# Tuning a nanobody against a Bacteroidota putative endonuclease

The starting design was a 117-residue nanobody modelled against a putative endonuclease from Bacteroidota. Its framework face and CDRs wrapped around one target helix and reached the neighbouring loops.

Target sequence: MSQYNFFTYILTNYNKTVLYTGVTNDLNQRLYEHYFGVAQGESFTSKYKCYYLIWFERHQFINHAIEREKEIKGWTREKKVKLIEQENPNWDFLNKEIMEWPPIFTD

Starting nanobody: QLQLVESGGGLVQAGGSLRLSCTASGSSVLMGWFRQGPGKEREFVASIVISDGSTIYVDSVKGRFTISRDNAKNTLYLQMNSLKSEDTAVYYCAAVQLSDGEPEPHWGKGTRVTVSS

This is the structural model for those sequences.
């Protein structure tokens, strides 16, 4: 019936000017899918190059993750920034905590 | 432009096996297989990181499908064993190159796999 690993997450582009909020039951796979641009040119993340994970939150139930995603999507940028900076004040790209190889990281 | 050409699709009975190939015209940093079944959205199947060979698979194919690559031939493979009717789909090869440090995806035209019960 339900899986206990659902994620609400926020991606950004390299220059940290665009934010994307998503939900998934497999964050590792979803990050690779973003690299491939799964919805070729119609996906927001492919169009705006939002490949970089800067925030995520685990939920036990899918409806909680979806409700959280909808809530965050309705926020101003300032409110999203406050959420992100609570746990990621330096805006580090978190992809390597989830993926084995993040091809875009620079020093 | 990076060119990707898939081959090896066909009709196979449930429980059977197929091996898909994808020949790439150049190098990339990440390659993978996606599929689109009748009436479904395109879904991730498997990927491989070119530099270290690490792989991931969607849960529905774990233990049945194996992604691999022949670096000398720039050829990506998908060995599909224990095929089920739900594996029926057009299978797409995909590759990611870096352009100014950013991922740039490229896609093949697809090869059809039909699994009869």
């Amino acid at each position: 019936m339900s899986q206990y690993n659902f994620f609400t997450y926020i991606l950004t582009n390299y220059n940290k000017t665009v934010l994307y909020t998503g939900v998934t039951n497999d964050l590792n796979q979803r990050l690779y899918e973003h690299y491939f641009g799964v919805a070729q040119g119609e996906s927001f993340t492919s169009k705006y190059k939002c490949y970089y994970l800067i925030w995520f939150e685990r939920h036990q139930f899918i409806n909680h993750a979806i409700e959280r995603e909808k809530e965050i999507k309705g926020w101003t940028r300032e409110k999203k920034v406050k959420l992100i900076e609570q746990e990621n004040p330096n805006w580090d790209f978190l992809n390597k905590e989830i993926m084995e190889w993040p091809p875009i990281f620079t020093d | 432009q990076l060119q990707l050409v898939e081959s090896g699709g066909g009709l196979v009975q449930a429980g059977g096996s197929l091996r898909l190939s994808c020949t790439a015209s150049g190098s990339s940093v990440l390659m993978g297989w996606f599929r689109q079944g009748p009436g479904k959205e395109r879904e991730f199947v498997a990927s491989i990181v070119i530099s270290d060979g690490s792989t991931i698979y969607v849960d529905s194919v774990k233990g049945r499908f194996t992604i691999s690559r022949d670096n000398a031939k720039n050829t990506l493979y998908l060995q599909m064993n224990s095929l089920k009717s739900e594996d029926t789909a057009v299978y797409y090869c995909a590759a990611v190159q870096l352009s100014d440090g950013e991922p740039e995806p490229h896609w093949g035209k697809g090869t059809r796999v039909t699994v009869s019960s």

Numbering runs sequentially along each chain and does not follow an antibody scheme. All structures and binding changes here were computed from predicted interfaces, and none was measured.

The target's Phe36 was the centre of the site, surrounded by the binder's Leu30, Phe34, Ser47, Ala94, Val96, Pro105 and Trp107. On the same helix, the target's Tyr32 met binder Leu30 and Ile56, while its Tyr35 met binder Leu30 and Pro103. Binder Val29 and Val49 rested against Trp101 in a target loop. Each step was made on the best design so far, called the baseline, and compared with it.

## The aromatic helix and the Trp101 loop

Step 1 introduced S47M at the start of CDR2, and predicted binding was stronger. Serine had touched only the target's Phe36, whereas methionine reached Tyr32 as well. A longer, flexible nonpolar side chain plausibly covered these rings better. Elsewhere, binder Glu102 gained a salt bridge to the target's Lys49 and a hydrogen bond to its Tyr52, which may also have contributed. S47M was carried forward.

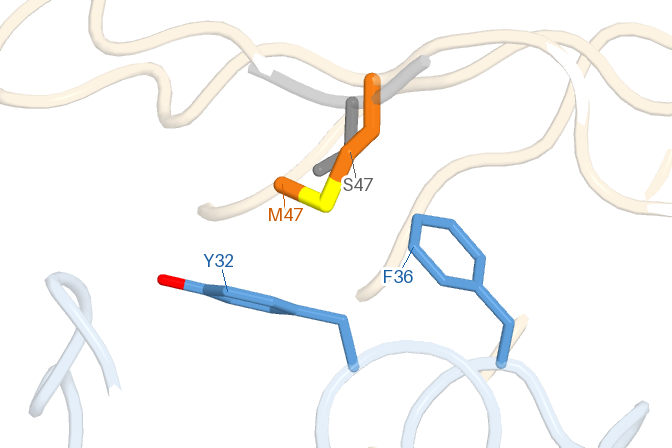
S47M beside target Tyr32 and Phe36, with the old side chain in gray, the new one in orange and target residues in blue. Each close-up shows one of several predicted models, with close polar atoms joined by dashes; only those that persist from model to model count as bonds in the text.

With V29M in CDR1, step 2 decreased predicted affinity. Valine had rested on the target's Trp101, but methionine lay against target Tyr35, Pro103 and Phe105 instead, and binder Glu102 lost its salt bridge. The new packing apparently did not repay those losses, so Val29 stayed.

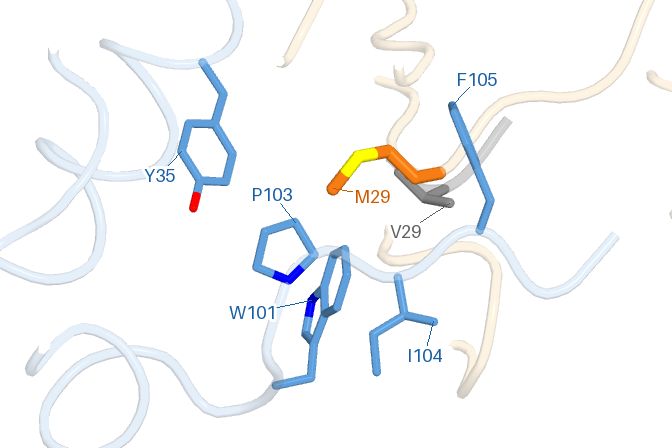
V29M with target Tyr35, Trp101, Pro103, Ile104 and Phe105.

Step 3, P105A near the end of CDR3, was computed to be highly unfavorable. Proline had sat against the target's Phe36, and the alanine variant could not be placed reliably on the target. Proline supplies both a nonpolar ring and a constrained backbone, and either could have mattered.

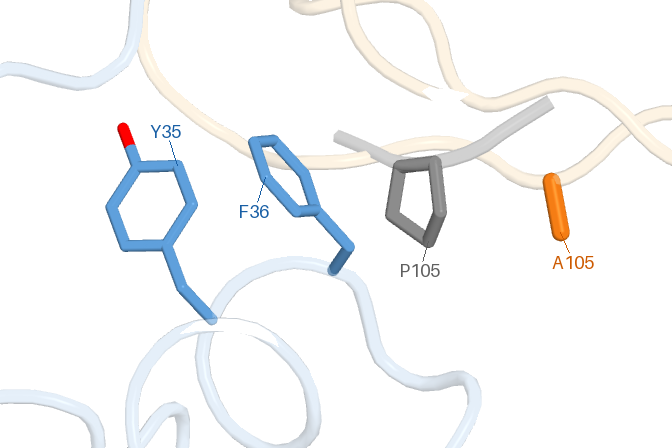
P105A next to target Tyr35 and Phe36.

## The charged edges at Lys49 and Glu100

Step 4 combined CDR2 and CDR3 substitutions in S54P/E102R, and predicted binding was much weaker. Binder Ser54 had only grazed the target's Glu100, while Glu102 had bonded to target Lys49 and Tyr52. No dependable binding orientation emerged. Arginine would bring a positive charge toward the lysine and proline could distort CDR2, but this pair could not separate the effects.

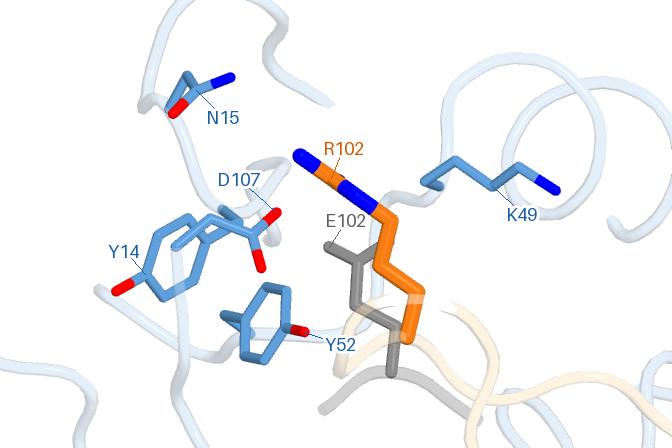
E102R with target Tyr14, Asn15, Lys49, Tyr52 and Asp107.

S54D alone, in step 5, sharply decreased predicted affinity. A neutral serine at the fringe of the target's Glu100 became a negative charge close to it. Binder Asp52 also ended up near that glutamate, and binder Glu102 lost its salt bridge. Repulsion among the clustered carboxylates was a likely cause.

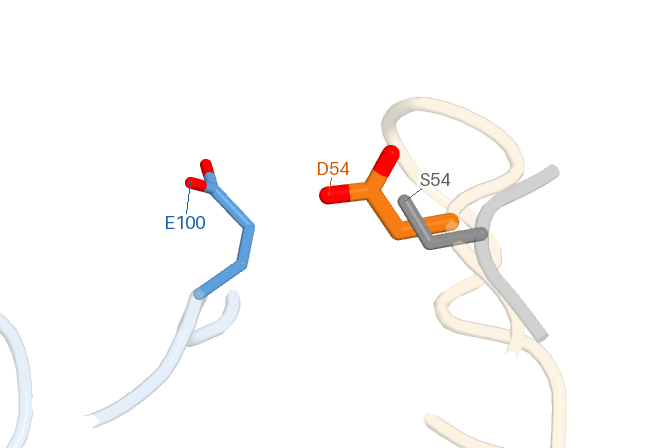
S54D near target Glu100.

For S54N/A94T in step 6, predicted binding was weaker. Asparagine brushed the target's Glu100 as serine had, and threonine, at the base of CDR3, kept alanine's contact with target Phe36. These unchanged contacts did not explain the loss.

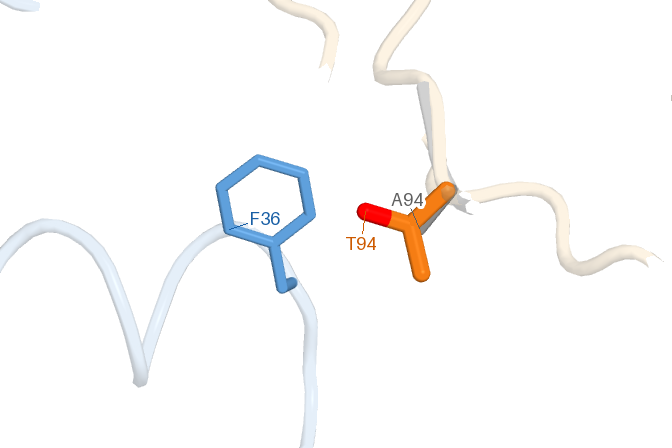
A94T beside target Phe36.

Step 7 tried V29D/E102L, which was computed to be strongly unfavorable. In the baseline, Val29 touched the target's Trp101 and Glu102 engaged its Lys49 and Tyr52; the variant had no trustworthy bound arrangement. Leucine can form neither of glutamate's polar bonds, although the loss could not be assigned to one substitution.

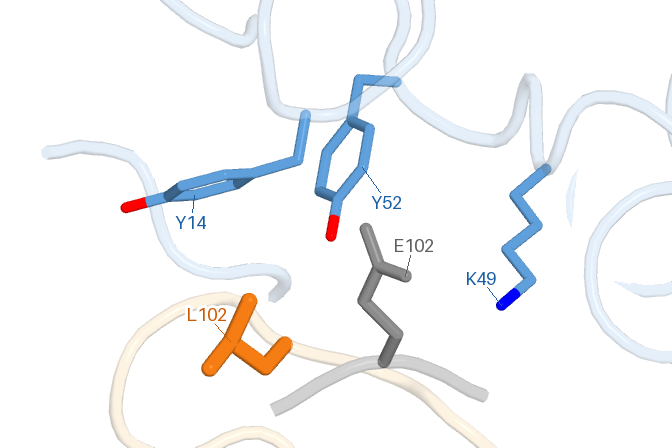
E102L with target Tyr14, Lys49 and Tyr52.

In step 8, E102R by itself made predicted binding far weaker. The complex was again too uncertain to interpret, so this charge reversal was damaging even without S54P. The likely reason was that an acid paired with the target's Lys49, and hydrogen-bonded to its Tyr52, had become a bulkier group that would repel the lysine.

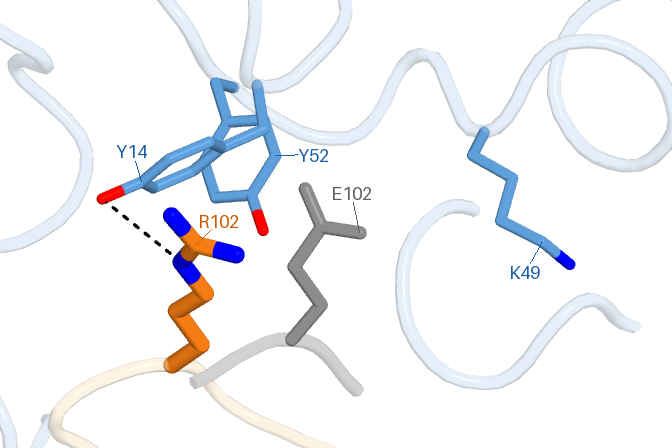
E102R with target Tyr14, Lys49 and Tyr52.

## CDR3 and CDR1 along the nonpolar surface

Predicted affinity fell steeply with E102V/P105M in step 9. The pair removed both the carboxylate facing target Lys49 and Tyr52 and the proline ring against target Phe36, leaving no convincing placement. This agreed with the single substitutions already tried at both positions.

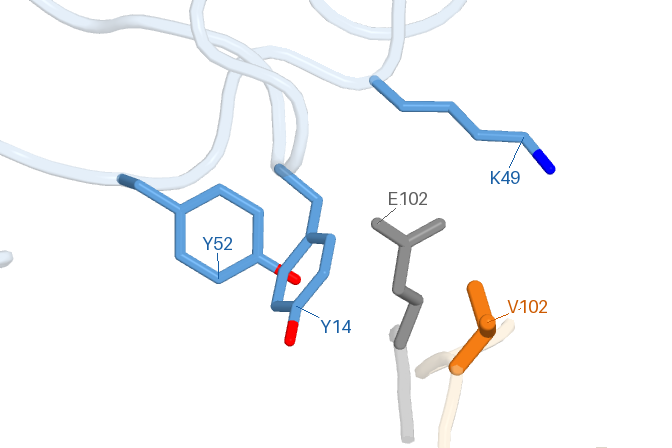
E102V laid onto the earlier design's pose, with target Tyr14, Lys49 and Tyr52.

Step 10 enlarged two side chains with A94V/L98F, and predicted binding was much weaker. Ala94 had touched the target's Phe36, and Leu98 in CDR3 had lain against its Trp101 and Ile104. The variant's contacts could not be read with confidence. Crowding at either position was possible, since valine adds a branch and phenylalanine a rigid ring.

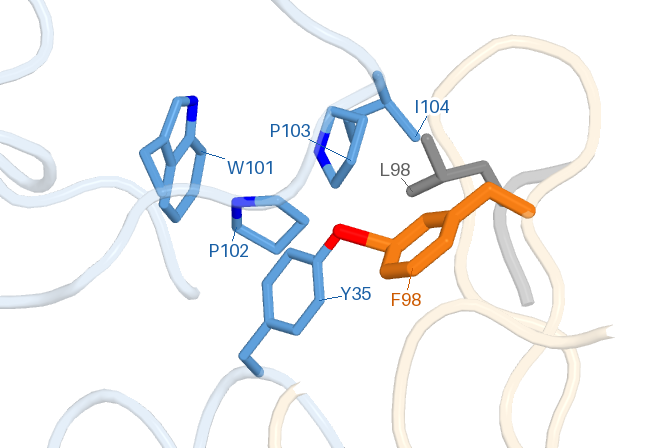
L98F with target Tyr35, Trp101, Pro102, Pro103 and Ile104.

S54N/P103R, step 11, was computed to be very unfavorable. Ser54 had made little contact with target Glu100, but the binder's Pro103 had nestled against target Tyr35 and Tyr51. No reliable complex resulted. A flexible, charged arginine might suit that niche poorly, though S54N could have shared the blame.

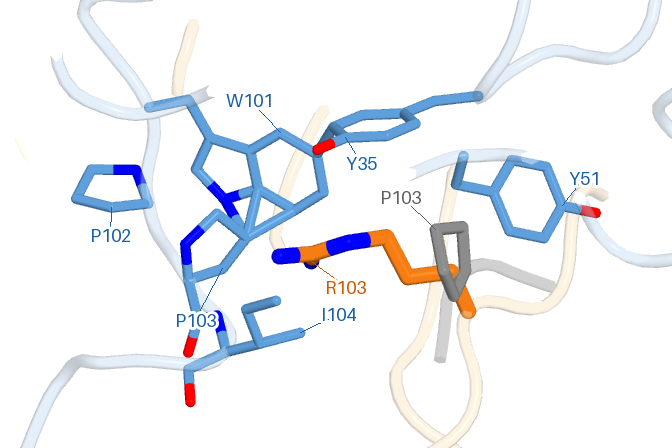
P103R laid onto the earlier design's pose, with target residues including Tyr35, Tyr51 and Trp101.

Step 12 placed V29F/M31V in CDR1, and predicted affinity decreased greatly. Val29 had contacted the target's Trp101, while Met31 only skimmed its Phe36. The variant's position on the target was unresolved. Extra bulk at 29 or altered support for the loop at 31 could have been responsible.

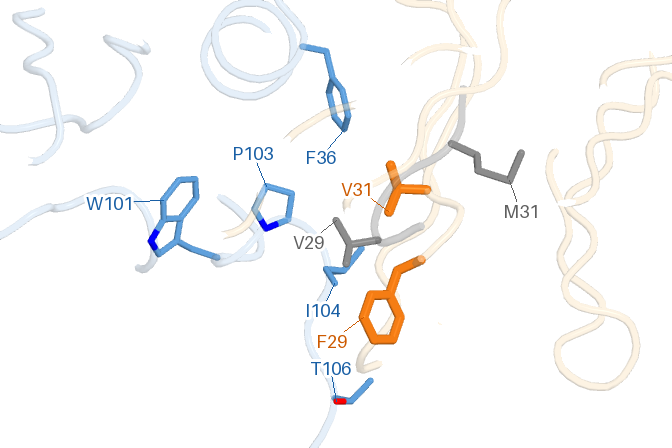
V29F/M31V with target Phe36, Trp101, Pro103, Ile104 and Thr106.

With L30M/P103L in step 13, predicted binding was far weaker. Leu30 in CDR1 had spanned the target's Tyr32, Phe36 and Trp101, and binder Pro103 had met its Tyr35 and Tyr51. Both replacements were nonpolar, yet no credible pose remained, suggesting that shape or backbone rigidity mattered at one or both sites. The baseline still carried only S47M.

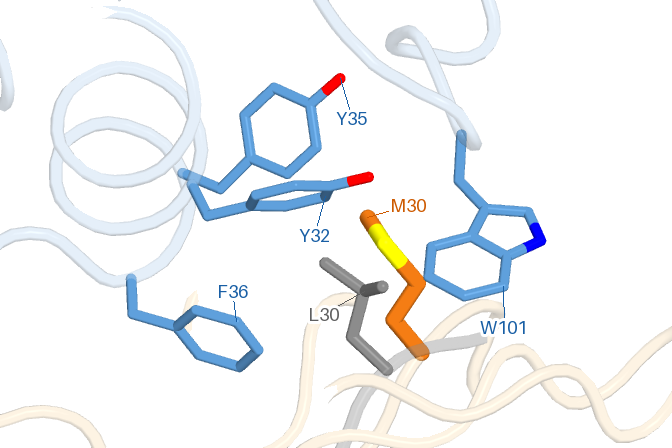
L30M among target Tyr32, Tyr35, Phe36 and Trp101.

## Around Glu100, Trp101 and Phe36

Step 14 paired V29D/D52S, and predicted affinity increased. In CDR2, Asp52 had lacked a stable partner, whereas serine hydrogen-bonded to the target's Glu100. Asp29 gave up valine's contact with target Trp101 without gaining a consistent replacement. Trading an acid for a hydrogen-bond donor near Glu100 was a plausible explanation, but neither substitution was tested alone. Both entered the baseline, and the tolerance of Asp29 pointed toward E102L as the main problem in step 7.

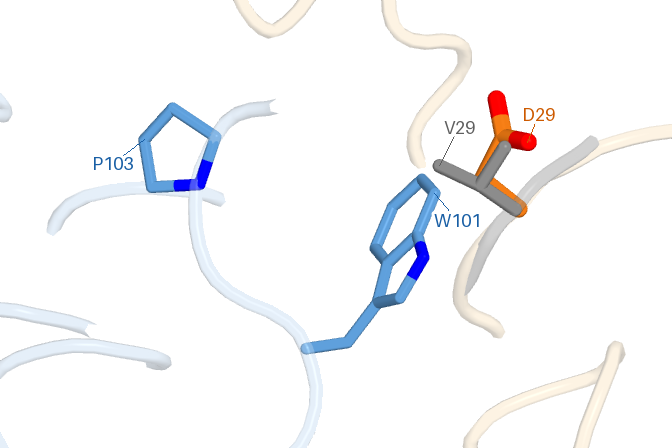
V29D near target Trp101 and Pro103.

S52I/S54Y in step 15 was computed to be strongly unfavorable. Both serines had hydrogen-bonded to the target's Glu100 in the new baseline, and their replacement left the binding mode uncertain. Isoleucine has no hydroxyl and tyrosine holds its own much farther from the backbone, so the pair probably could not reproduce that compact arrangement.

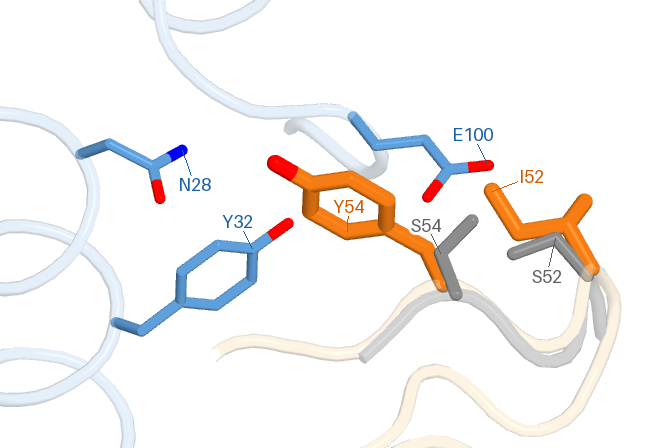
S52I/S54Y laid onto the earlier design's pose, with target Asn28, Tyr32 and Glu100.

Step 16 introduced V49I/S99V, and predicted binding became stronger. In CDR2, Val49 had by then been resting on the target's Tyr32; the longer isoleucine met its Glu100 and Trp101. Position 99 in CDR3 had no persistent target contact before or after. Binder Val96 also gained contact with target Tyr35, and binder Trp107 hydrogen-bonded to the backbone of target Phe36, while binder Glu102 stopped packing against target Lys49. Isoleucine's reach may have improved the fit, although an indirect effect of Val99 remained possible. Both were kept.

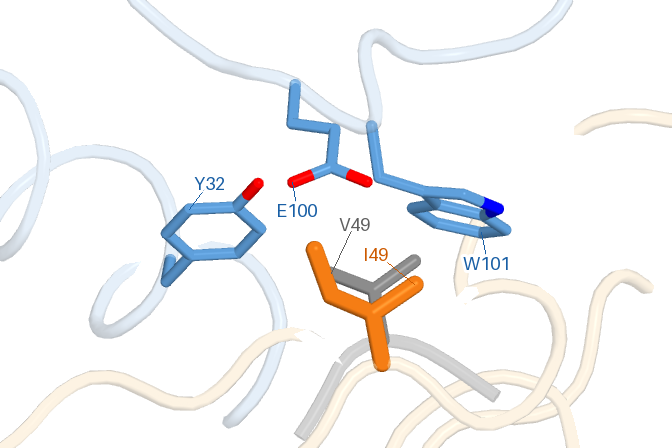
V49I with target Tyr32, Glu100 and Trp101.

On its own in step 17, A94T decreased predicted affinity. Alanine and threonine both touched the target's Phe36, so the contacts gave no clear reason. Together with steps 6 and 10, the result suggested that there was little room for a branched side chain here.

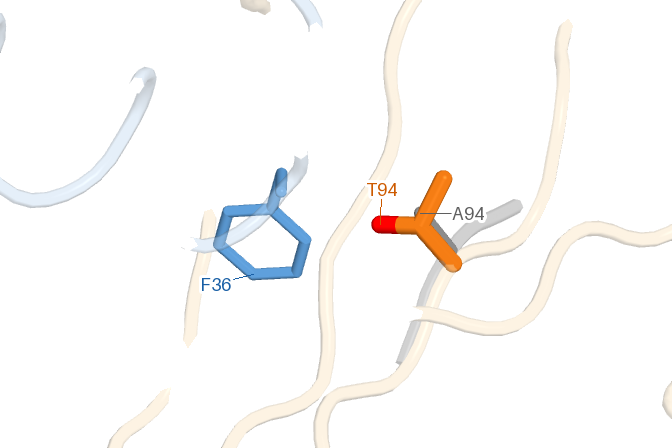
A94T against target Phe36.

Step 18, S52K, left predicted binding essentially unchanged. In place of serine's hydrogen bond to the target's Glu100, lysine bonded to that residue's backbone and lay against it. No salt bridge appeared despite the opposite charges, and the exchange seemed roughly even. Ser52 stayed.

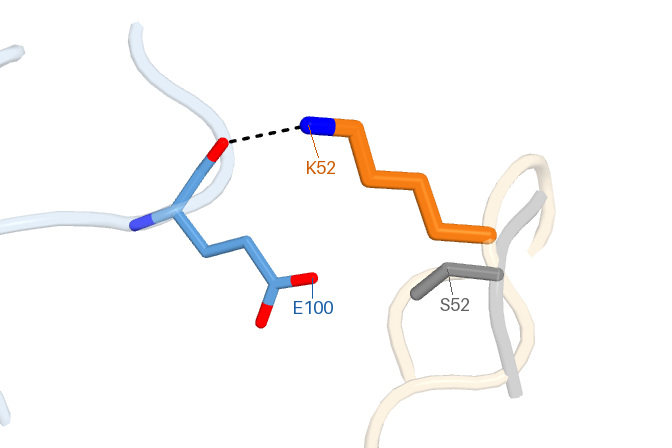
S52K beside target Glu100.

## What the target wants from a binder

The best design carried V29D/S47M/V49I/D52S/S99V. Its predicted binding was much stronger than the starting design's, and its interface was modelled with confidence.

Final nanobody: QLQLVESGGGLVQAGGSLRLSCTASGSSDLMGWFRQGPGKEREFVAMIIISSGSTIYVDSVKGRFTISRDNAKNTLYLQMNSLKSEDTAVYYCAAVQLVDGEPEPHWGKGTRVTVSS

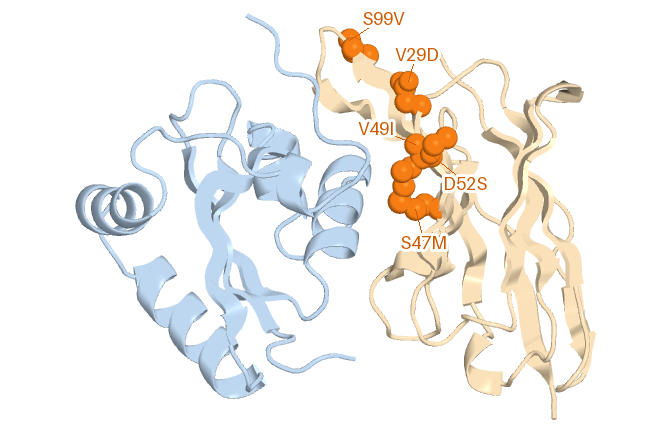
The final complex, with the target in pale blue, the binder in pale orange and side chains that differ from the start as orange spheres.

The predictions favored a close-fitting nonpolar surface around the target's Tyr32, Tyr35 and Phe36. Binder Leu30, Phe34, Met47, Ile56, Val96 and Trp107 supplied it, along with a small alanine at 94 and prolines at 103 and 105. Binder Phe44 covered target Gln29 and Glu33, while binder Leu30, Ile49 and Leu98 covered target Trp101. Binder Asp29 also touched that tryptophan in the final model, so position 29 did not need to be hydrophobic.

At the edges, the predictions favored hydrogen-bond donors facing the target's Glu100: serine or lysine at binder position 52, and serine at 54. They also favored glutamate at binder position 102, which kept its hydrogen bond to target Tyr52 although the Lys49 salt bridge was absent from the final model. They argued against placing an acid beside target Glu100, reversing the charge of binder Glu102, branching at binder position 94 or replacing the CDR3 prolines.